# A nanobody at the surface of a GNAT acetyltransferase

The target was a GNAT family acetyltransferase from Pseudomonadota, possibly one domain of a longer protein. Its site combined helical surfaces with neighbouring strands and loops, offering hydrophobic side chains beside basic ones.

Target sequence: MAIEIRAADEEDAGGISEVIVAALRTTNAKDYSQAVIEQVETSFSPSAVAVLIGKRMVFVALEGNTVIGTASLDGQVVRTVFVRPQSHGQGIGSLLMNTVEQTARRLGIETLSVPSSVTAELFYKRLGYSAVRETFHGEERTIVMERYLMSSDLA

Starting nanobody: EVQLVESGGGLVQAGGSLRLSCAASGFTISDYETTWYRQAPGKEREWVAAIDSDGIITYADSVKGRFTISRDNSKNTVYLQMNSLKPEDTAVYYCNVTDFRYGPFEIFYWGQGTQVTVSS

The two are predicted to dock like this:
């Protein structure tokens, strides 16, 4: 079944919320405290996601009518990049990131930043992002990565 | 413990001004993005203005030139100066603080809101 990538609308809020919560509970559960997990789940309820769709440029990856992935652009920052755990290994994250980057180029954005988990660092490196700093909150490590969107530059 | 205390709402005549405050305790507000939202009766909540941790400010088109968001780090407070108020600005105004520092996840904190009523 073909994967569709398109801009999200408010009807997608429930599906996006499900993807984020599933990713949190299966992919990231051992890396975060239960308190953090509960706060993130509340922050990405369907109603909260609907508010974000109105503020950010949010994209969905669909298989049929089912949301299987999401990514968003918040100014120059890539946020909320998640793929349903059962759909990993199909290049969906790369398709979403390609759409985000194309959108950023159309808006004249020269540099994208992404707050990456340790697990996702290699994924963003393959897409041309470079680590520029790390931050910690307790035991949770974030690797802030950047990519310049200018014409190809091999230097 | 994160707490947000909103104030400054009230009744004002069209053309008037109000300044809203979002005072934070339990954290340093400049480490986060603060966004003002509003919700009029029977309408969806909409964003109004935001200031991020780097001091980058954005406004919704409907308020550009009339509203100014600012941050006073010494008072741990974000303000929304609302000038040239119109009846369509009548809404409950909410302060939202977003914690972006937990990797790819975001945590949102909301205040309880403050009512702004603009009479014609």
């Amino acid at each position: 079944m073909a994967i569709e990538i398109r801009a999200a609308d408010e009807e997608d809020a429930g599906g996006i919320s499900e993807v984020i919560v599933a990713a949190l509970r299966t992919t990231n559960a051992k890396d975060y405290s239960q308190a953090v997990i509960e706060q993130v789940e509340t922050s990405f309820s369907p109603s909260a996601v609907a508010v974000l769709i109105g503020k950010r440029m949010v994209f969905v990856a669909l298989e049929g009518n089912t949301v299987i992935g999401t990514a968003s652009l918040d100014g120059q920052v890539v946020r909320t990049v998640f793929v349903r755990p059962q759909s990993h290994g199909q290049g969906i994250g790369s398709l979403l990131m390609n759409t985000v980057e194309q959108t950023a180029r159309r808006l004249g954005i020269e540099t994208l930043s992404v707050p990456s988990s340790v697990t996702a660092e290699l994924f963003y490196k393959r897409l041309g992002y470079s680590a520029v700093r790390e931050t910690f909150h307790g035991e949770e490590r974030t690797i802030v990565m950047e990519r310049y969107l200018m014409s190809s530059d091999l230097a | 413990e994160v707490q947000l205390v909103e104030s400054g709402g009230g009744l004002v005549q069209a053309g008037g001004s109000l300044r809203l405050s979002c005072a934070a305790s339990g954290f340093t507000i400049s480490d986060y993005e603060t966004t003002w939202y509003r919700q009029a009766p029977g309408k969806e909540r909409e964003w109004v203005a935001a200031i991020d941790s780097d001091g980058i400010i954005t406004y919704a088109d409907s308020v550009k030139g009339r509203f100014t968001i600012s941050r006073d780090n010494s008072k741990n407070t974000v303000y929304l100066q609302m000038n040239s108020l119109k009846p369509e600005d009548t809404a409950v105004y909410y302060c939202n603080v977003t914690d972006f520092r937990y990797g790819p996840f975001e945590i949102f904190y909301w205040g309880q809101g403050t009512q702004v009523t603009v009479s014609s």

Residues are numbered sequentially along each chain, without an antibody numbering scheme. All structures and binding effects described here were predicted by computer, and none was measured.

## Contacts from CDR3 and CDR1

The first trial, P104Q, replaced a CDR3 proline that lay against the target's Phe82 and Ser117. Predicted affinity was essentially unchanged, so the starting design remained the current lead. Glutamine hydrogen-bonded to the target backbone at Thr80, Val81 and Pro115, but the binder's Glu106 lost its salt bridge to target Arg79. Gains and losses may have cancelled.

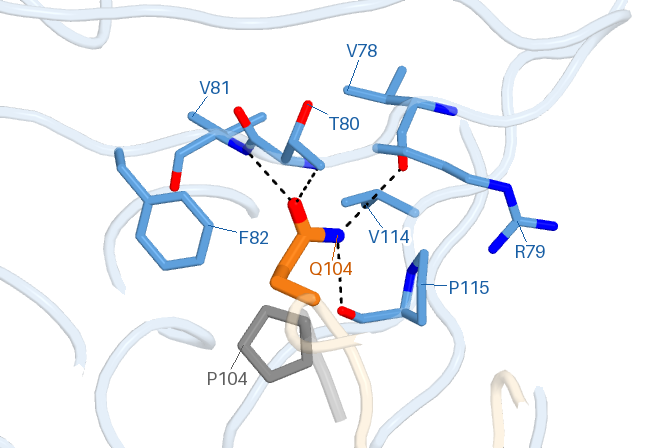
P104Q near target Thr80, Val81, Phe82 and Pro115, with the old side chain gray, the new one orange and target residues blue. Only one of the repeated predictions is pictured each time, with dashes for its possible hydrogen bonds; the text counts only contacts that most of the models share.

T35K altered a CDR1 threonine resting on target Lys55. The modelled interaction got weaker. No reliable pose emerged, though placing one lysine against another plausibly caused repulsion.

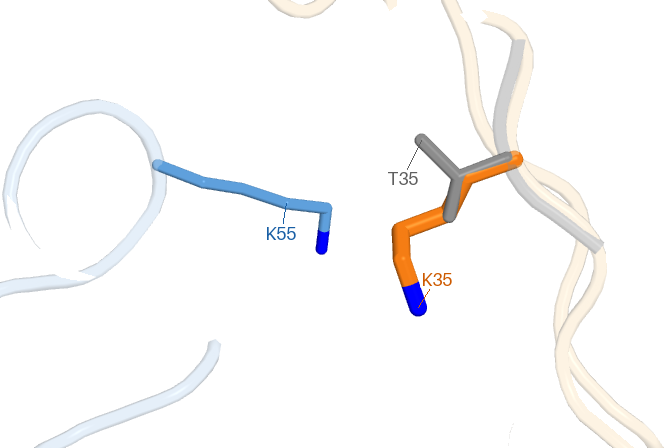
T35K, laid onto the earlier pose, beside target Lys55.

In CDR3, E106W removed a glutamate that touched target Phe44 and formed salt bridges with Arg56 and Arg79. Predicted affinity decreased sharply. The variant could not be placed with confidence; a bulky, neutral indole probably suited this basic patch poorly.

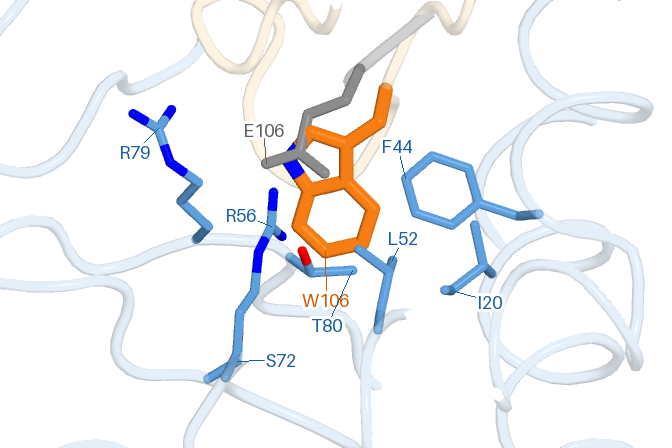
E106W, laid onto the earlier pose, near target Phe44, Arg56 and Arg79.

F108D exchanged a ring that contacted target Ser43, Phe44 and Leu52, at a residue whose backbone hydrogen-bonded to Ser43. The result was a poorer predicted binder. Its pose was uncertain, but a carboxylate may have been costly to desolvate on this largely nonpolar surface.

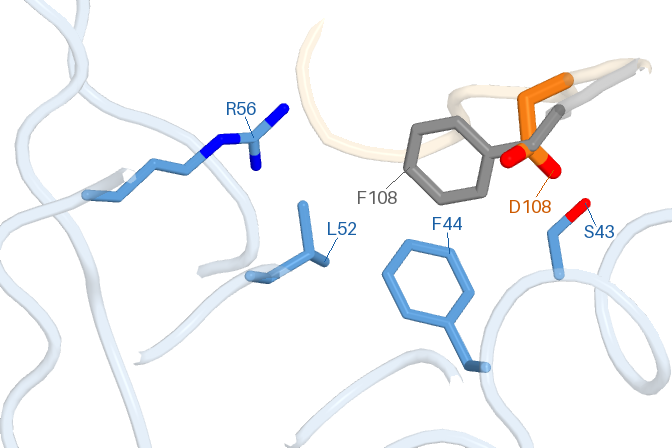
F108D, laid onto the earlier pose, near target Ser43, Phe44 and Leu52.

## The pocket at Phe82 and the surface at Arg79

F105L changed the CDR3 residue nestled among target Leu24, Asn28, Tyr32, Val40 and Phe82. The modelled interface improved greatly, and this variant became the current lead. Leucine kept those neighbours except Asn28, while the binder's Glu106 lost its salt bridge to Arg79. Leucine may have fitted the pocket more comfortably, though the contacts alone did not explain the gain.

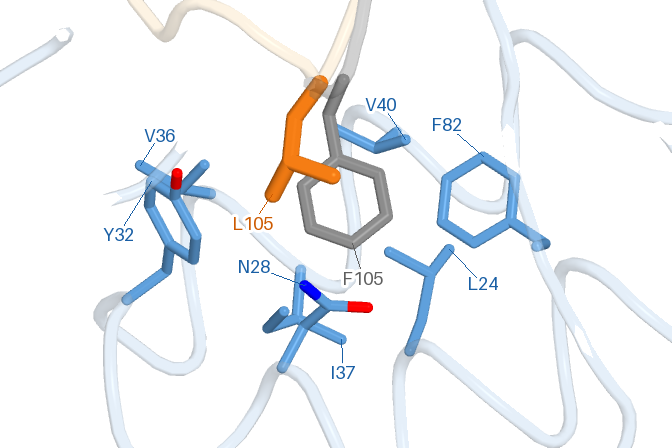
F105L among target Leu24, Asn28, Tyr32, Val40 and Phe82.

The same substitution nearby, F100L, replaced a ring lying on target Arg79. Predicted affinity decreased. Leucine still touched the arginine, but perhaps missed the attraction that an aromatic face offers a guanidinium group.

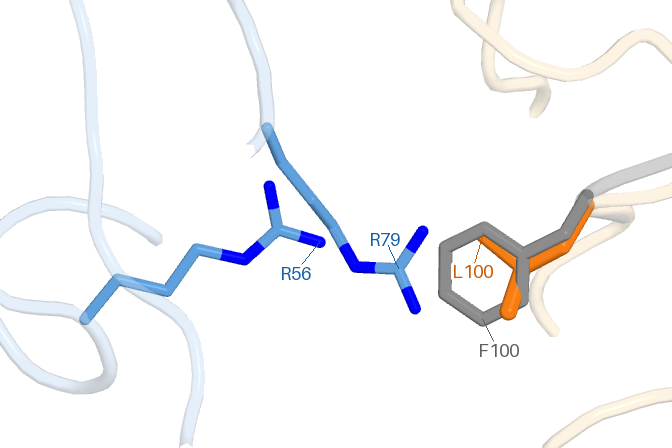
F100L beside target Arg56 and Arg79.

S53D+T98S+F100Y+L105F combined mutations at two residues without steady target contacts, in CDR2 and CDR3, with changes to the ring on Arg79 and the pocket leucine. The modelled interaction got much weaker. Asp53 and Ser98 stayed unengaged, Tyr100 only grazed the target, and Phe105 added contacts with target Ile20 and Asn28. Undoing F105L probably contributed, but no mutation was isolated here.

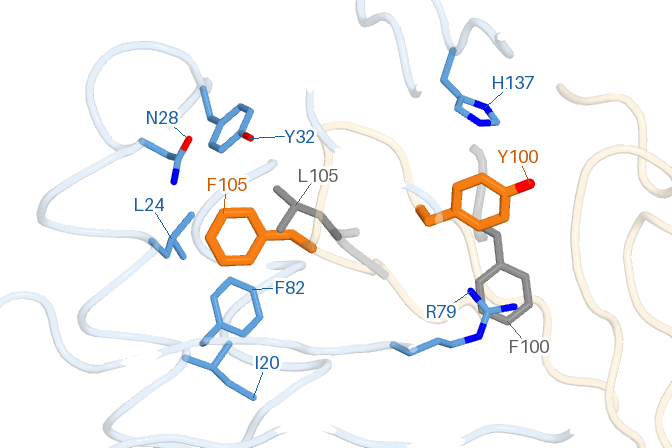
L105F and F100Y near target Leu24, Tyr32, Arg79 and Phe82.

L105I swapped in an isomer of the leucine that touched target Leu24, Tyr32, Val40 and Phe82. This made a poorer predicted binder. Isoleucine reached only Tyr32 and Val40, and the binder's Gly103 lost its backbone hydrogen bond to target Thr142. Branching closer to the backbone apparently matched the pocket less well.

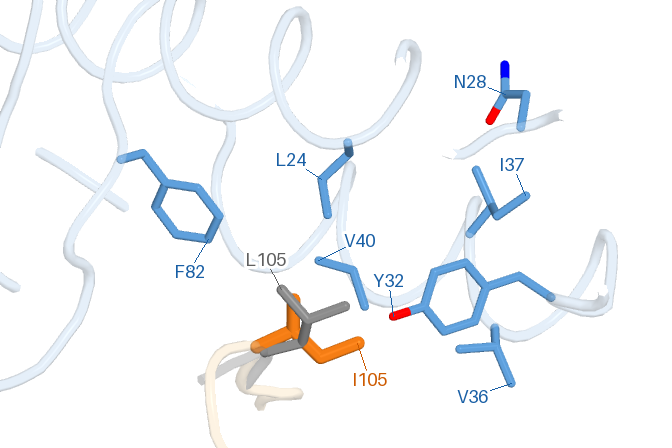
L105I among target Leu24, Tyr32, Val40 and Phe82.

## The flanks of CDR3

E106D shortened the glutamate that now touched target Phe44 and paired with Arg56. The modelled interface deteriorated markedly. Aspartate retained both interactions, so the contacts gave no explanation; its shorter reach may have strained the loop.

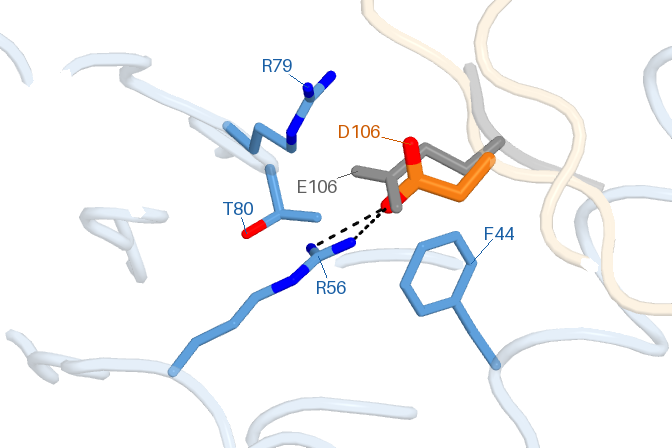
E106D near target Phe44, Arg56 and Arg79.

Y109V replaced a tyrosine that merely brushed target Gln39. Predicted affinity decreased steeply. No dependable pose was found, and so light a contact hardly accounted for the loss. The ring may instead have supported the shape of CDR3.

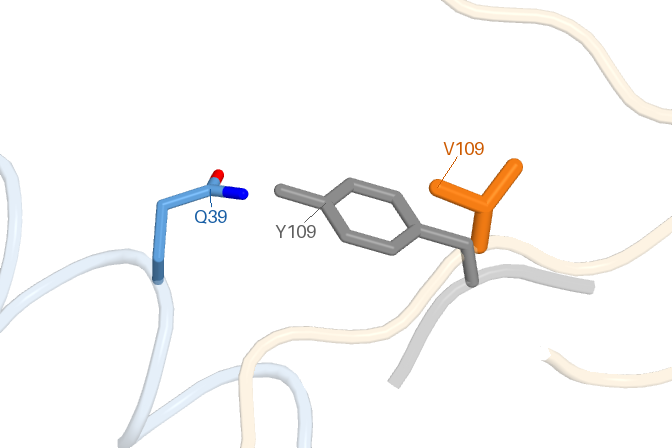
Y109V, laid onto the earlier pose, beside target Gln39.

With R101I, the binder gave up an arginine lying against target His137. The variant was a far poorer predicted binder. Isoleucine still touched His137, and binder Pro104 and Trp110 gained contacts with target Pro115 and Val51, respectively. A long, polar side chain seemed to suit this position, although the contacts did not show why.

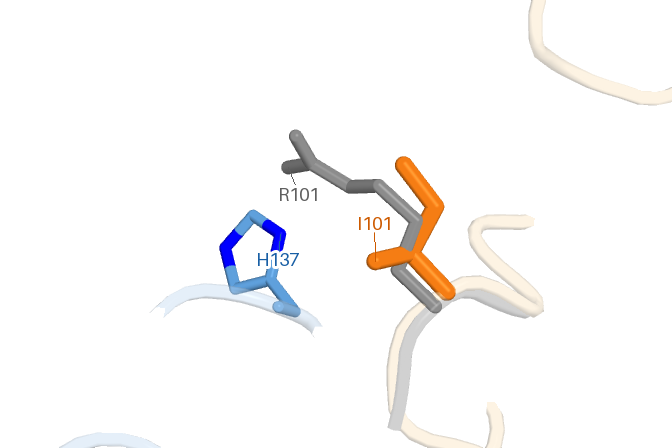
R101I beside target His137.

F108H changed the ring that, in the current lead, touched target Ser43 and Leu52. The modelled interaction got stronger, and the mutation was carried forward. Histidine kept the packing and backbone hydrogen bond with Ser43 but let go of Leu52. A smaller, more polar ring may have sat better beside the serine.

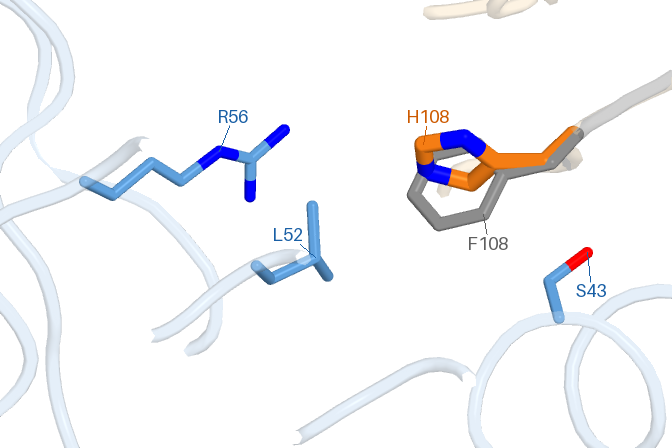
F108H near target Ser43, Leu52 and Arg56.

F100D put an acid in place of the phenylalanine on target Arg79. Predicted affinity decreased substantially. Aspartate formed a salt bridge with Arg79, but hydrogen bonds from binder Arg101 to His137 and from binder Tyr109 to Gln39 disappeared, while Arg101 found new ones with target Phe136 and Thr142. In this setting, the ion pair apparently did not repay the lost packing and the rearrangement.

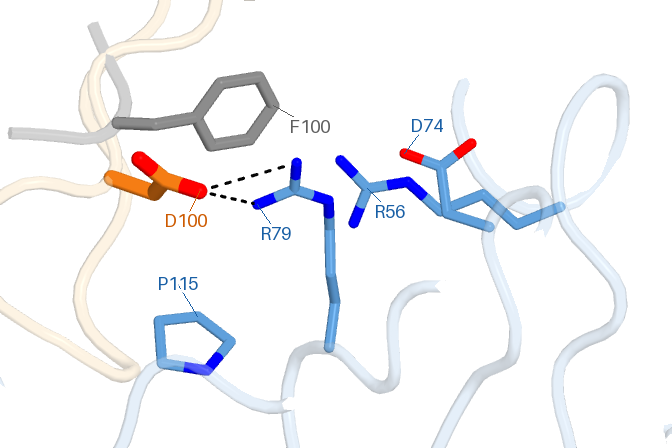
F100D near target Arg56, Asp74 and Arg79.

## Across the CDR3 loop

Y102E+G103L+P104T+Y109F altered much of the loop. Binder Tyr102 had touched target Tyr32, Val36, His137 and Glu140, and Pro104 had rested on Ser116 and Ser117; Gly103 and Tyr109 had hydrogen-bonded to Thr142 and Gln39, respectively. The modelled interface deteriorated severely. Without a trustworthy pose, the causes stayed speculative: an acid near target Glu140 and a bulky replacement for glycine were both candidates.

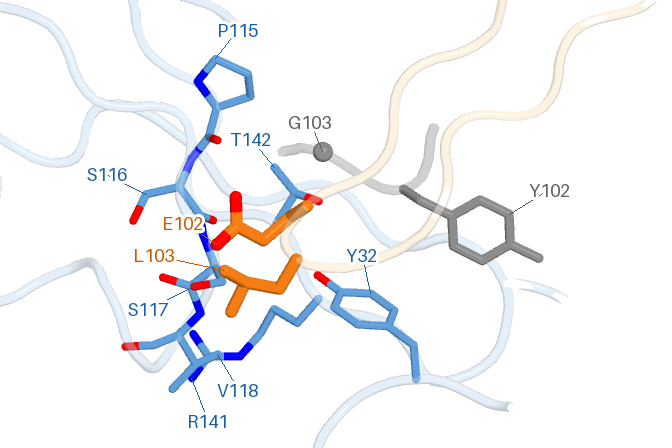
Y102E and G103L, laid onto the earlier pose, near target Tyr32, Ser117 and Thr142.

F100Y+R101G+L105F+H108F changed the residues facing target Arg79, His137, the Phe82 pocket and Ser43, respectively. A much poorer predicted binder resulted. Tyr100 stayed on Arg79 and both phenylalanines broadened their contacts, but Gly101 scarcely reached the target. Reversing two earlier gains while removing the arginine offered a likely, if inseparable, set of causes.

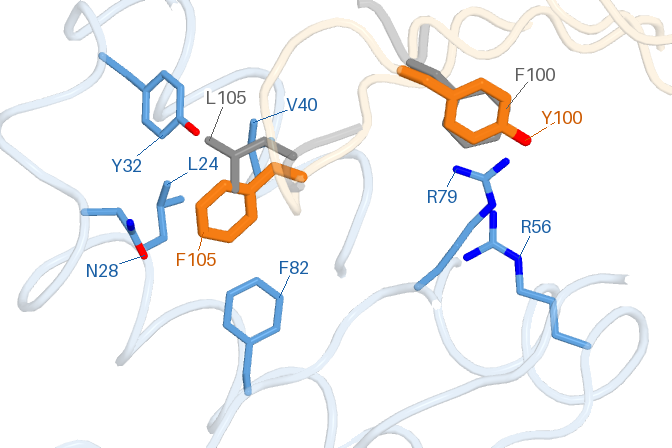
L105F and F100Y near target Leu24, Asn28, Arg79 and Phe82.

H108K replaced the histidine on target Ser43. The modelled interaction got far weaker. Lysine kept the Ser43 contacts and reached Leu52, but its charge came close to target Arg56 and the pose shifted, suggesting repulsion.

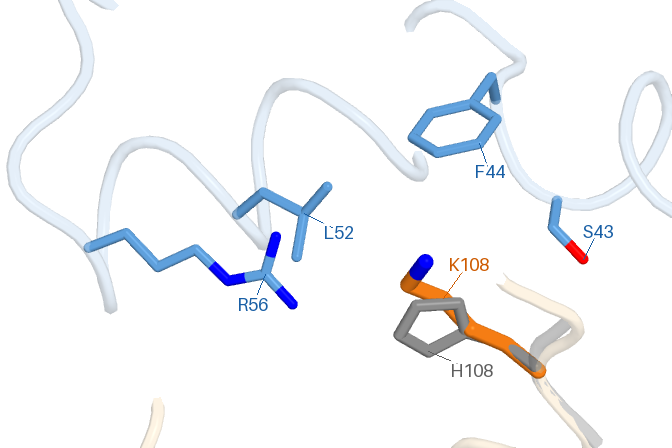
H108K near target Ser43, Leu52 and Arg56.

Y32L+F100D+P104R+L105Y changed the binder's own Tyr32, a CDR1 residue with no steady contact, together with the ring on target Arg79, the proline on Ser116 and Ser117, and the pocket leucine. Predicted affinity increased, making this the current lead. Leu32 remained unengaged, while Asp100 both packed and paired with Arg79. Arg104 touched target Phe82 and hydrogen-bonded to Asn28. Tyr105 filled the pocket and hydrogen-bonded to Asn28 and the Leu24 backbone, and binder Arg101 and Tyr102 gained backbone hydrogen bonds to target Thr142.

This polar network may have explained the gain, but no single mutation could be credited. F100D had lowered predicted affinity alone, so its partners either changed its effect or outweighed it.

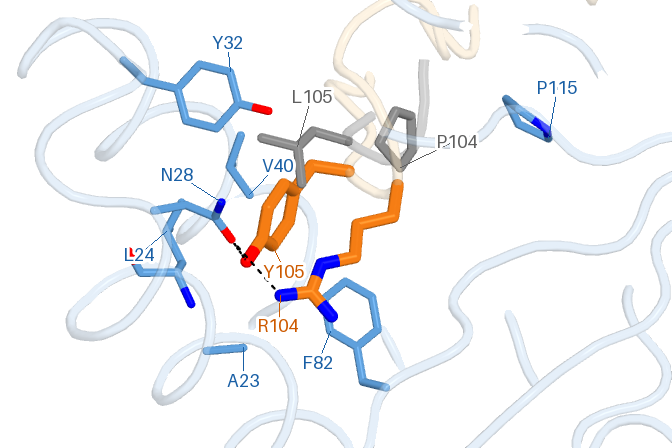
L105Y and P104R near target Leu24, Asn28, Tyr32 and Phe82.

## The assembled interface

That variant was the best overall. It carried Y32L+F100D+P104R+L105Y+F108H and was a far better predicted binder than the starting design, with a confidently modelled interface.

Final nanobody: EVQLVESGGGLVQAGGSLRLSCAASGFTISDLETTWYRQAPGKEREWVAAIDSDGIITYADSVKGRFTISRDNSKNTVYLQMNSLKPEDTAVYYCNVTDDRYGRYEIHYWGQGTQVTVSS

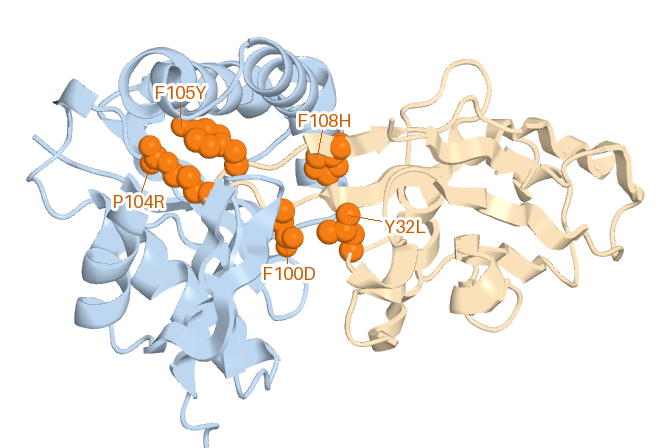
The final complex, with the target pale blue, the binder pale orange and side chains that differ from the start as orange spheres.

The predictions favored an interface carried mainly by CDR3. In the pocket lined by target Leu24, Tyr32, Val40 and Phe82, binder position 105 did better with leucine than with phenylalanine or isoleucine. Tyrosine served there in the best combination, where it and Arg104 both bonded to target Asn28. Position 106 called for glutamate facing target Arg56, and position 108 for histidine against Ser43. Opposite target Arg79, phenylalanine was preferred at position 100 among single changes, with aspartate succeeding only in company.

The models also supported keeping the binder's Arg101 by target His137, Tyr109 near Gln39 and, less directly, Tyr102 and Gly103 along Thr142. They disfavored lysine near target Lys55 or Arg56, aspartate at position 108, and a shorter or bulkier residue at 106. Extra contacts or a new salt bridge did not by themselves ensure higher predicted affinity.